# Mutating a nanobody against a bacterial transcriptional regulator

Our target is a bacterial transcriptional regulator, or possibly one domain of it: MIESLITNKTRLKLLLKFFLNKETTSYLRNLENEFGESSNAIRLELNRLEKADLLVSNFNGNRKYFRANDNHPLYGEINSILQKTVGLDTVIEKILKNVGDLNEAYLIGDLAIGKESGIIDLLLVGDDIDTRFVVALVTKAEKLVNKKIRYLILSENEKADYLQKQNALHIWSRE

Our starting nanobody, numbered sequentially like the target: QVQLQESGGGLVQPGGSLRLSCAASGTTSNDYQPGWYRQAPGKERELVASIVGGDNLFYAESVEGRFTISRDNVKNTLYLQMNSLKPEDTAMYYCRDFQTQSWGQGTQVTVSS

Predicted structure:
């Protein structure tokens, strides 16, 4: 899908890395290890994205850290495209809106830190969530997104301790 | 349906170590999202550690640096290595599967001189 629009695989990985969760930061050597690609390919694309004002950077010690420029006029559109690309729109429509007693949900795991994954990891927060019904909803959604969906269910009073040091992305709340 | 059985509790002196195990059966899934809770006398259960998605680790601040959670997916077994134990760690320890909300029966850990 998006691979037909953005044919440079390194650029696509970098957009996923930084634009799905705006809190993600990284630097060249970490990206080399994660992507398994040459440092030259990643450096060229980091520099292009920074020149286009899509990434910003700062130094911390000897390392240049990058993050998304969330003030960029296209940030929201790129974020929305990436959410659809990883299947979060289907998760929201087919699972989260239908659970009933769900207060809010977060993306956790590899995708929450912008790492490519065939697995969507969810934190579901609510006090009376019907676990059998969640299994049914997840099973249907897995077929639609062609990814495995793992989840954990926490009560409201468990949420704060769990999220304190997690790289979590809030994706849904009950209105 | 997942059934959980804890073992490895006991009496230990302050500064000592114990290793808890949680065997999971009901073998239709290796996808359980496990964690360890504890409940001291007169207190509510509290989350001690979890390992979600294979490498998404959580530790309560009171145990960080002293406890290590791990899992063996071949044996369907969750472990909690507890080092530098303190009297405050005295509690019934339970394993939990966050997906099914299943609990084990617990294993007692007592840290006393």
């Amino acid at each position: 899908m998006i691979e037909s629009l953005i044919t440079n695989k390194t650029r696509l990985k970098l957009l996923l890395k930084f634009f799905l969760n705006k809190e993600t930061t990284s630097y060249l050597r970490n990206l080399e290890n994660e992507f398994g690609e040459s440092s030259n390919a990643i450096r060229l694309e980091l520099n292009r994205l920074e020149k286009a004002d899509l990434l910003v950077s700062n130094f911390n010690g000897n390392r240049k850290y990058f993050r998304a420029n969330d003030n960029h006029p296209l940030y929201g559109e790129i974020n929305s495209i990436l959410q659809k690309t990883v299947g979060l729109d289907t998760v929201i429509e087919k699972i989260l809106k239908n659970v009933g007693d769900l207060n809010e949900a977060y993306l956790i795991g590899d995708l929450a830190i912008g790492k490519e994954s065939g697995i969507i990891d969810l934190l579901l927060v609510g006090d009376d969530i019907d676990t059998r019904f969640v299994v049914a909803l997840v099973t249907k959604a897995e077929k639609l997104v062609n990814k495995k969906i793992r989840y954990l269910i926490l009560s409201e009073n468990e949420k704060a301790d769990y999220l304190q040091k997690q790289n979590a992305l809030h994706i849904w709340s009950r209105e | 349906q997942v059934q959980l059985q804890e073992s490895g509790g006991g009496l230990v002196q302050p500064g000592g170590s114990l290793r808890l195990s949680c065997a999971a059966s009901g073998t239709t899934s290796n996808d359980y999202q496990p964690g360890w809770y504890r409940q001291a006398p007169g207190k509510e259960r509290e989350l001690v550690a979890s390992i979600v998605g294979g490498d998404n680790l959580f530790y309560a601040e009171s145990v960080e640096g002293r406890f290590t959670i791990s899992r063996d997916n071949v044996k369907n077994t969750l472990y909690l290595q507890m080092n530098s134990l303190k009297p405050e760690d005295t509690a019934m320890y339970y394993c939990r599967d966050f997906q099914t909300q299943s609990w084990g029966q617990g294993t007692q850990v007592t840290v006393s001189s």

Every structure here is computed rather than measured, and so is every gain, loss or neutral effect.

## 1. Position 33

We change Q to K at position 33, in CDR1, and get a large predicted loss. The binder's Q33 rests against the target's R150, whereas with lysine the nanobody has no reliable placement at all. Glutamine is neutral and lysine is positive, so repulsion from that arginine is a plausible cause. The starting sequence remains our working design.

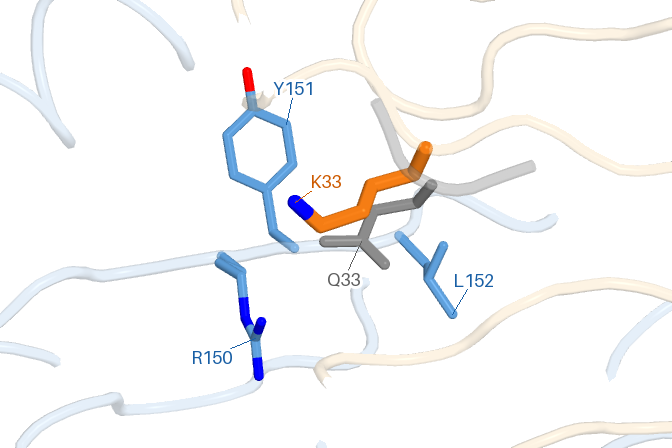
Q to K at position 33 beside the target's R150, Y151 and L152, with the old side chain gray, the new one orange and target residues blue. These views use one predicted model apiece and draw its polar contacts as dashes; some don't hold up in repeat predictions, and the text doesn't count them.

## 2. Positions 55 and 98

This mutant combines D to G at position 55 with F to H at position 98, and the predicted loss is large. The binder's D55, in CDR2, sits near a like charge, the target's D110. Its F98, in CDR3, touches the target's L152 and L154 and makes a backbone-to-backbone hydrogen bond with I153, on a target strand.

Removing a repulsion sounds helpful, but glycine can also loosen a loop, and histidine is more polar than phenylalanine. With no dependable pose, we cannot apportion the blame. We keep neither mutation.

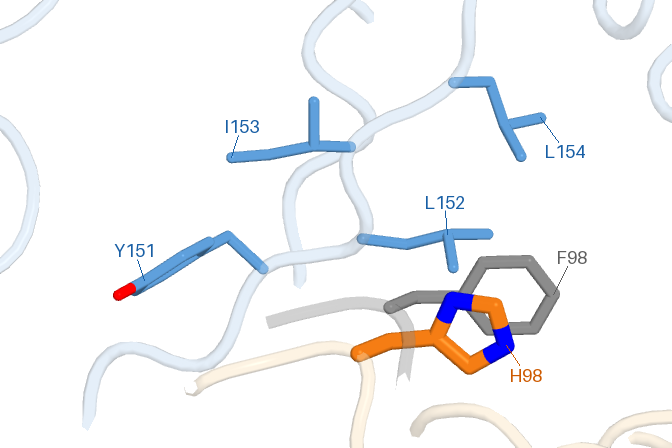
F to H at position 98, with the target's Y151, L152, I153 and L154.

## 3. Positions 54 and 98

Now we pair G to E at position 54 with F to H at position 98, for a large predicted gain. The binder's G54, in CDR2, only grazes the target's R150, and E54 finds no lasting partner. H98 keeps the contact with the target's L152 and the backbone bond to I153, but lets go of L154. The binder also gives up the salt bridge from its R96 to E158 and the hydrogen bond from its Q101 to the I153 backbone.

These contacts do not explain the gain. Glutamate might suit the positive charge near R150, but we cannot credit either mutation alone. Both enter the working design.

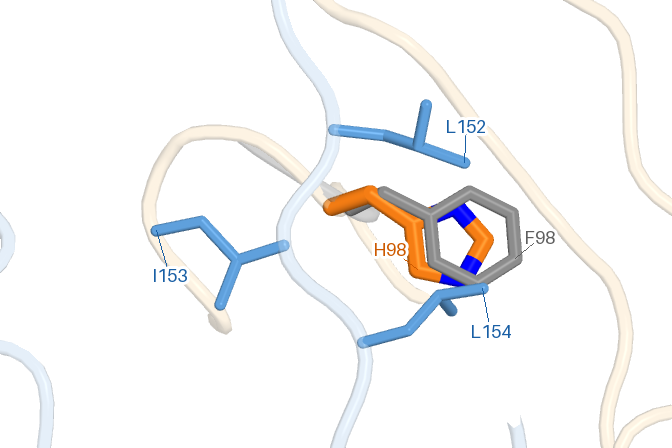
F to H at position 98, against the target's L152, I153 and L154.

## 4. Position 52

Changing V to F at position 52, in CDR2, brings a predicted gain. Valine only brushes the target here, while phenylalanine lies against the target's I108, D121, R150, Y151 and L152. In this setting, the ring probably helps by covering nonpolar surface that valine hardly reaches.

Elsewhere, the binder's Y59 and T100 form backbone hydrogen bonds to the target's K165 and T131. The binder's Q33 leaves R150, and its E61 loses a salt bridge to K165. We carry F52 forward.

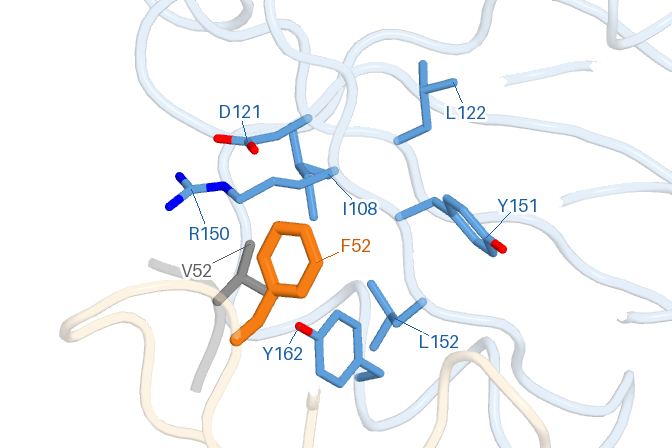
V to F at position 52, among the target's I108, D121, R150, Y151 and L152.

## 5. Positions 52 and 53

Here we make F to Y at position 52 and G to R at position 53, and the result is a large predicted loss. Before, the binder's F52 covers its patch and G53 lightly touches the target's R150. Afterward, no convincing complex emerges. Tyrosine may bury a hydroxyl without a partner, or arginine may bring unwelcome bulk and positive charge toward R150. This mutant cannot separate those ideas, and we discard it.

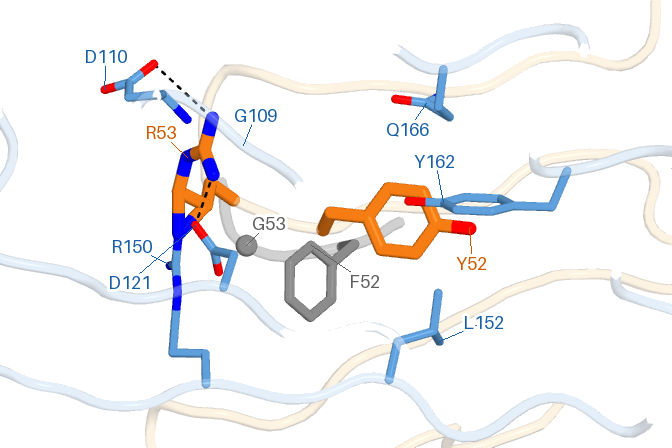
F to Y at position 52 and G to R at position 53, near the target's D110, D121, R150, L152 and Y162.

## 6. Position 58

A large predicted loss follows from F to P at position 58, in CDR2. The binder's F58 lies along a target helix, across D161, Y162 and K165, while proline reaches only Y162. The binder's L47 and S50 pick up contacts with that tyrosine, but its Y37 stops packing against E158 and its T100 loses the bond to T131.

Proline is probably too short to cover the helix, and its constrained backbone may distort the binder's strand. F58 stays.

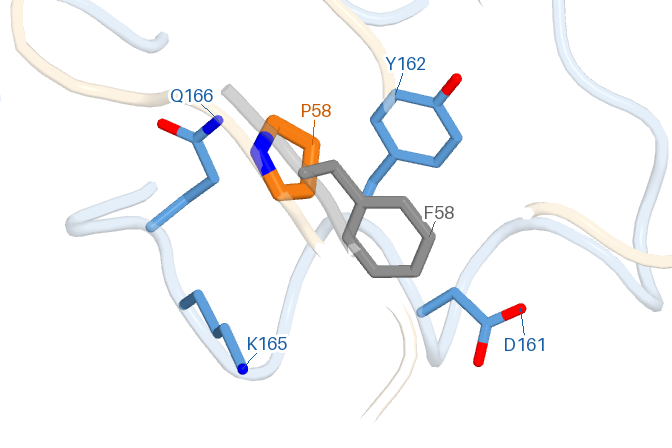
F to P at position 58, facing the target's D161, Y162, K165 and Q166.

## 7. Position 31

With D to G at position 31, in CDR1, the prediction is essentially unchanged. The binder's D31 forms a salt bridge with the target's K148, and glycine has no stable contact. The bond from the binder's T100 to T131 also disappears. Why so little effect? Perhaps the charge pair is exposed to water, which competes for both partners. We keep the working design, with D31.

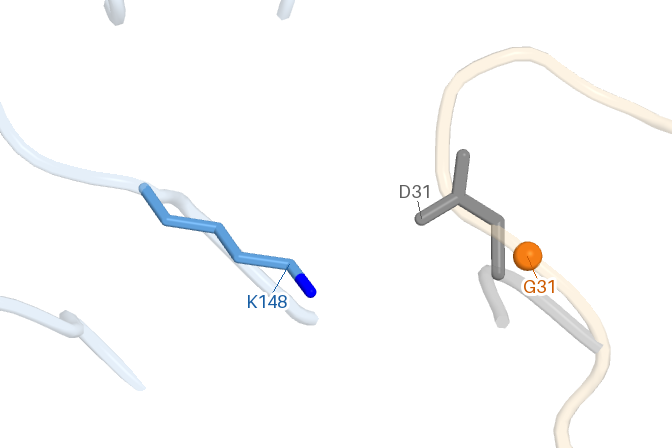
D to G at position 31, beside the target's K148.

## 8. Positions 59 and 101

Together, Y to N at position 59 and Q to E at position 101 give a predicted loss. At 59, in CDR2, both residues make a backbone hydrogen bond to the target's K165. At 101, in CDR3, both rest on the target's T131 and I153. So the contacts leave the loss unexplained. A charge beside isoleucine could be costly, or the tyrosine could support the nanobody's own fold. Neither mutation is kept.

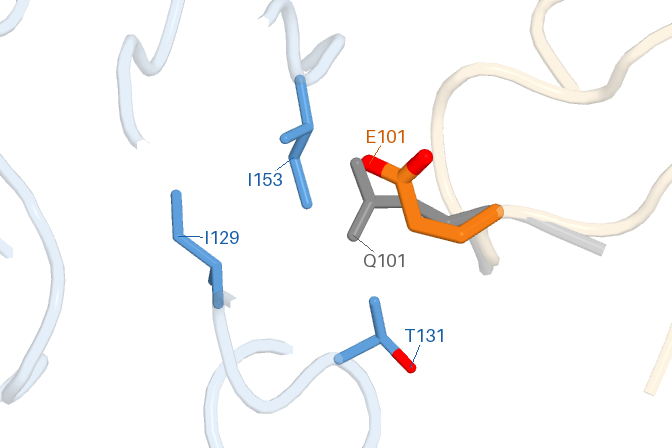
Q to E at position 101, with the target's I129, T131 and I153.

## 9. Position 53

We try G to W at position 53 and see a large predicted loss. The binder's G53 just skims the target's R150, and with tryptophan the model cannot settle on a binding position. Recall that the mutant with arginine here also loses its pose, though it carries another mutation. The loop may have no room for a big side chain, or may need backbone angles that come easily only to glycine. We stay with G53.

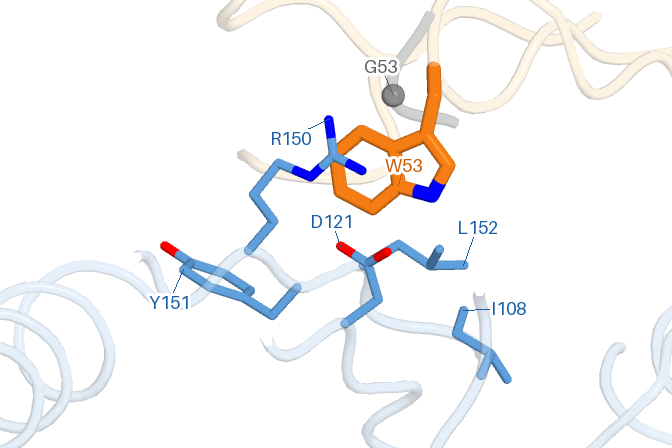
G to W at position 53, near the target's I108, D121, R150, Y151 and L152.

## 10. Position 96

For R to G at position 96, at the base of CDR3, the predicted loss is large. In the working design, the binder's R96 makes only slight contact with the target's E158, and glycine has no steady contact.

But look at the neighbors. The binder's Y37 loses both its hydrogen bond and its packing with E158. Its L47 and E61 make new backbone hydrogen bonds to the target's E158 and D161, bringing E61 close to that negative aspartate. The arginine may therefore organize this region and balance the acidic helix. We retain it.

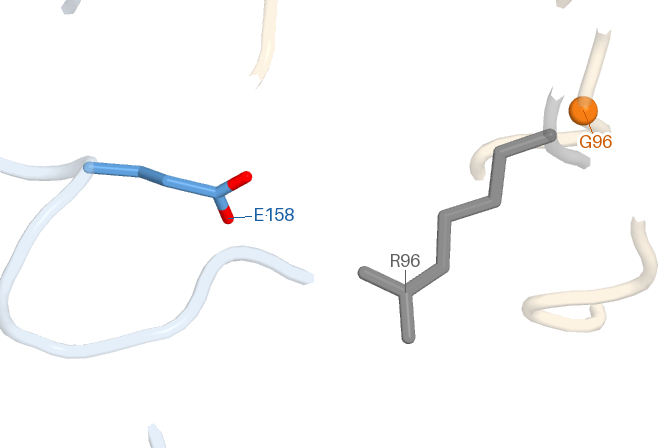
R to G at position 96, opposite the target's E158.

## 11. Positions 30 and 52

Combining N to F at position 30 with F to T at position 52 produces a large predicted loss. Position 30, in CDR1, has no consistent target contact either way. T52 trades the ring's broad coverage for the target's Y151 alone, touching it and hydrogen bonding to its backbone.

The whole pose moves. The binder's Y32 meets the target's T131 and R132, and its Q33 bonds to the I153 backbone. Meanwhile its N56 loses a hydrogen bond to Q166, and its F58 leaves D161 and K165. That poorer hold on the helix may be the cost, but either mutation could drive the shift. We set both aside.

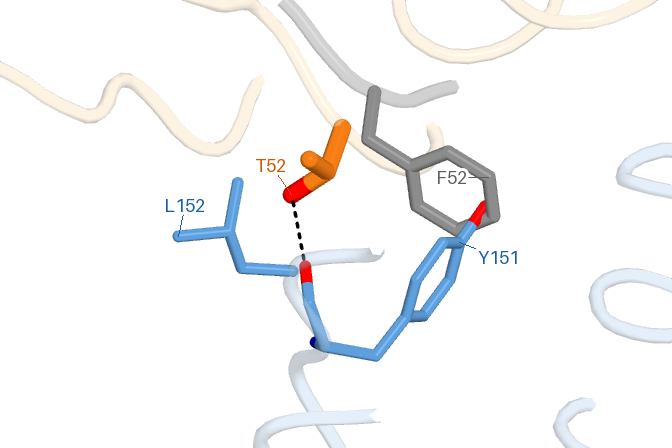
F to T at position 52 by the target's Y151 and L152, with the old binder laid onto the new pose.

## 12. Position 52

Replacing F with L at position 52 leads to a predicted loss. Leucine still touches the target's I108, D121 and L152, but misses R150 and Y151. It may be an awkward fit, taking up the space without offering a flat ring to the arginine. The working design keeps F52.

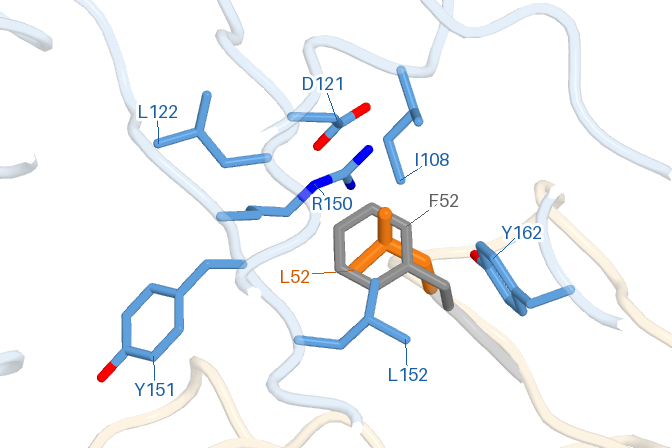
F to L at position 52, among the target's I108, D121, R150, Y151 and L152.

## 13. Position 98

From H to L at position 98 we get a predicted gain. Leucine keeps the packing on the target's L152 and the backbone bond with I153. It drops the contact with L154, and the binder's Y59 and T100 lose their backbone bonds to K165 and T131.

So added contacts cannot be the explanation. More likely, a nonpolar side chain is easier to bury against L152 than a polar histidine. L98 joins the working design.

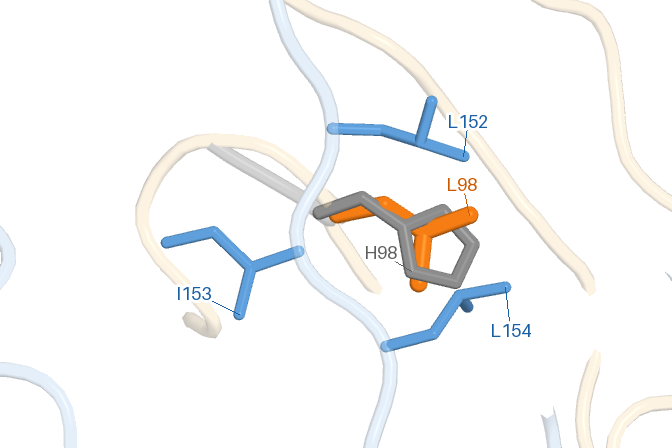
H to L at position 98, against the target's L152, I153 and L154.

## 14. Position 98

Going from L to V at position 98 causes a large predicted loss. The packing on the target's L152 and the backbone bond to I153 both vanish, and valine lands on R150 as the nanobody shifts. The binder's Y37 leaves E158 and its F52 leaves R150, while its L47 moves onto the target's L154, E158 and Y162.

Being nonpolar is apparently not enough. Valine is shorter than phenylalanine, histidine or leucine and branches right beside the backbone, so it may not reach L152 while the strands stay paired. We keep L98.

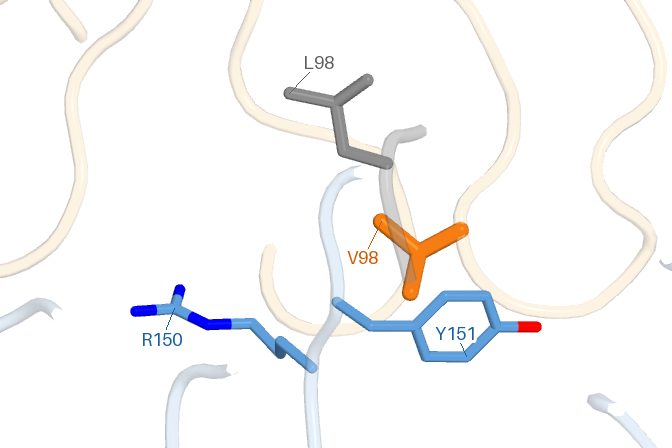
L to V at position 98 by the target's R150 and Y151, with the old binder laid onto the new pose.

## 15. Position 52

Taken alone, F to T at position 52 gives no appreciable predicted change. The ring's broad packing disappears, and threonine only brushes the target's L152 and Y162. However, the binder's Q33 now rests on the target's R150 and hydrogen bonds to the Y151 backbone, which may compensate.

This does not convict F30 in the earlier threonine mutant, because position 98 differs too. It does suggest that the ring is replaceable in this background. The working design retains F52.

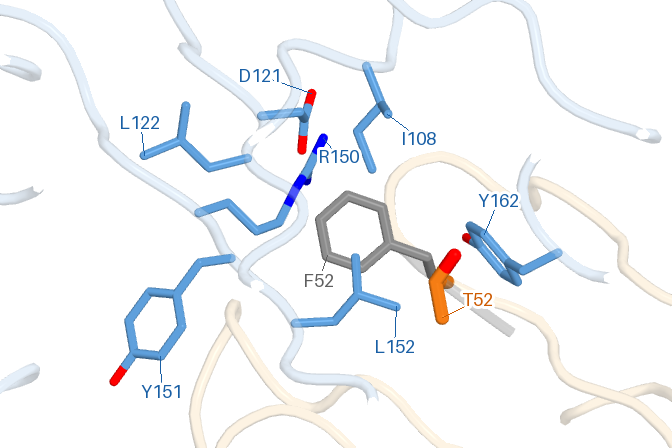
F to T at position 52, with the target's I108, D121, R150, Y151, L152 and Y162.

## What the predictions favor

The best design overall is mutant 13: QVQLQESGGGLVQPGGSLRLSCAASGTTSNDYQPGWYRQAPGKERELVASIFGEDNLFYAESVEGRFTISRDNVKNTLYLQMNSLKPEDTAMYYCRDLQTQSWGQGTQVTVSS

It differs from the start by V to F at position 52, G to E at position 54 and F to L at position 98. The predicted gain is large, and the interface is modelled with confidence.

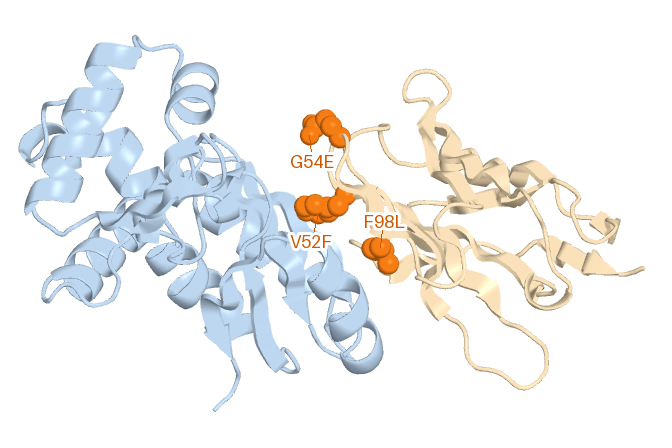
The whole final complex, with the target pale blue, the binder pale orange and the side chains that differ from the start as orange spheres.

So what does this target want? Along its strand from R150 to I153, the predictions favor a binder that pairs with the I153 backbone and covers L152. Leucine at binder position 98 does both, outperforming histidine and valine, with the binder's Q99 and Q101 packed alongside. At 52, phenylalanine beats valine and leucine, though threonine matches it alongside L98. The binder's E54 forms a salt bridge with the target's R150 in the final model, although its contribution is never isolated.

On the target's helix, the predictions favor the binder's aromatic F58 across D161, Y162 and K165, and its Y37 bonded to E158, with R96 as likely support. The binder's N56 and E64 supply polar partners for Q166 and K165, while its D31 salt bridge appears dispensable.

They argue against lysine at binder position 33, bulk at 53, proline at 58, glycine at 96 and a side chain as short as valine at 98.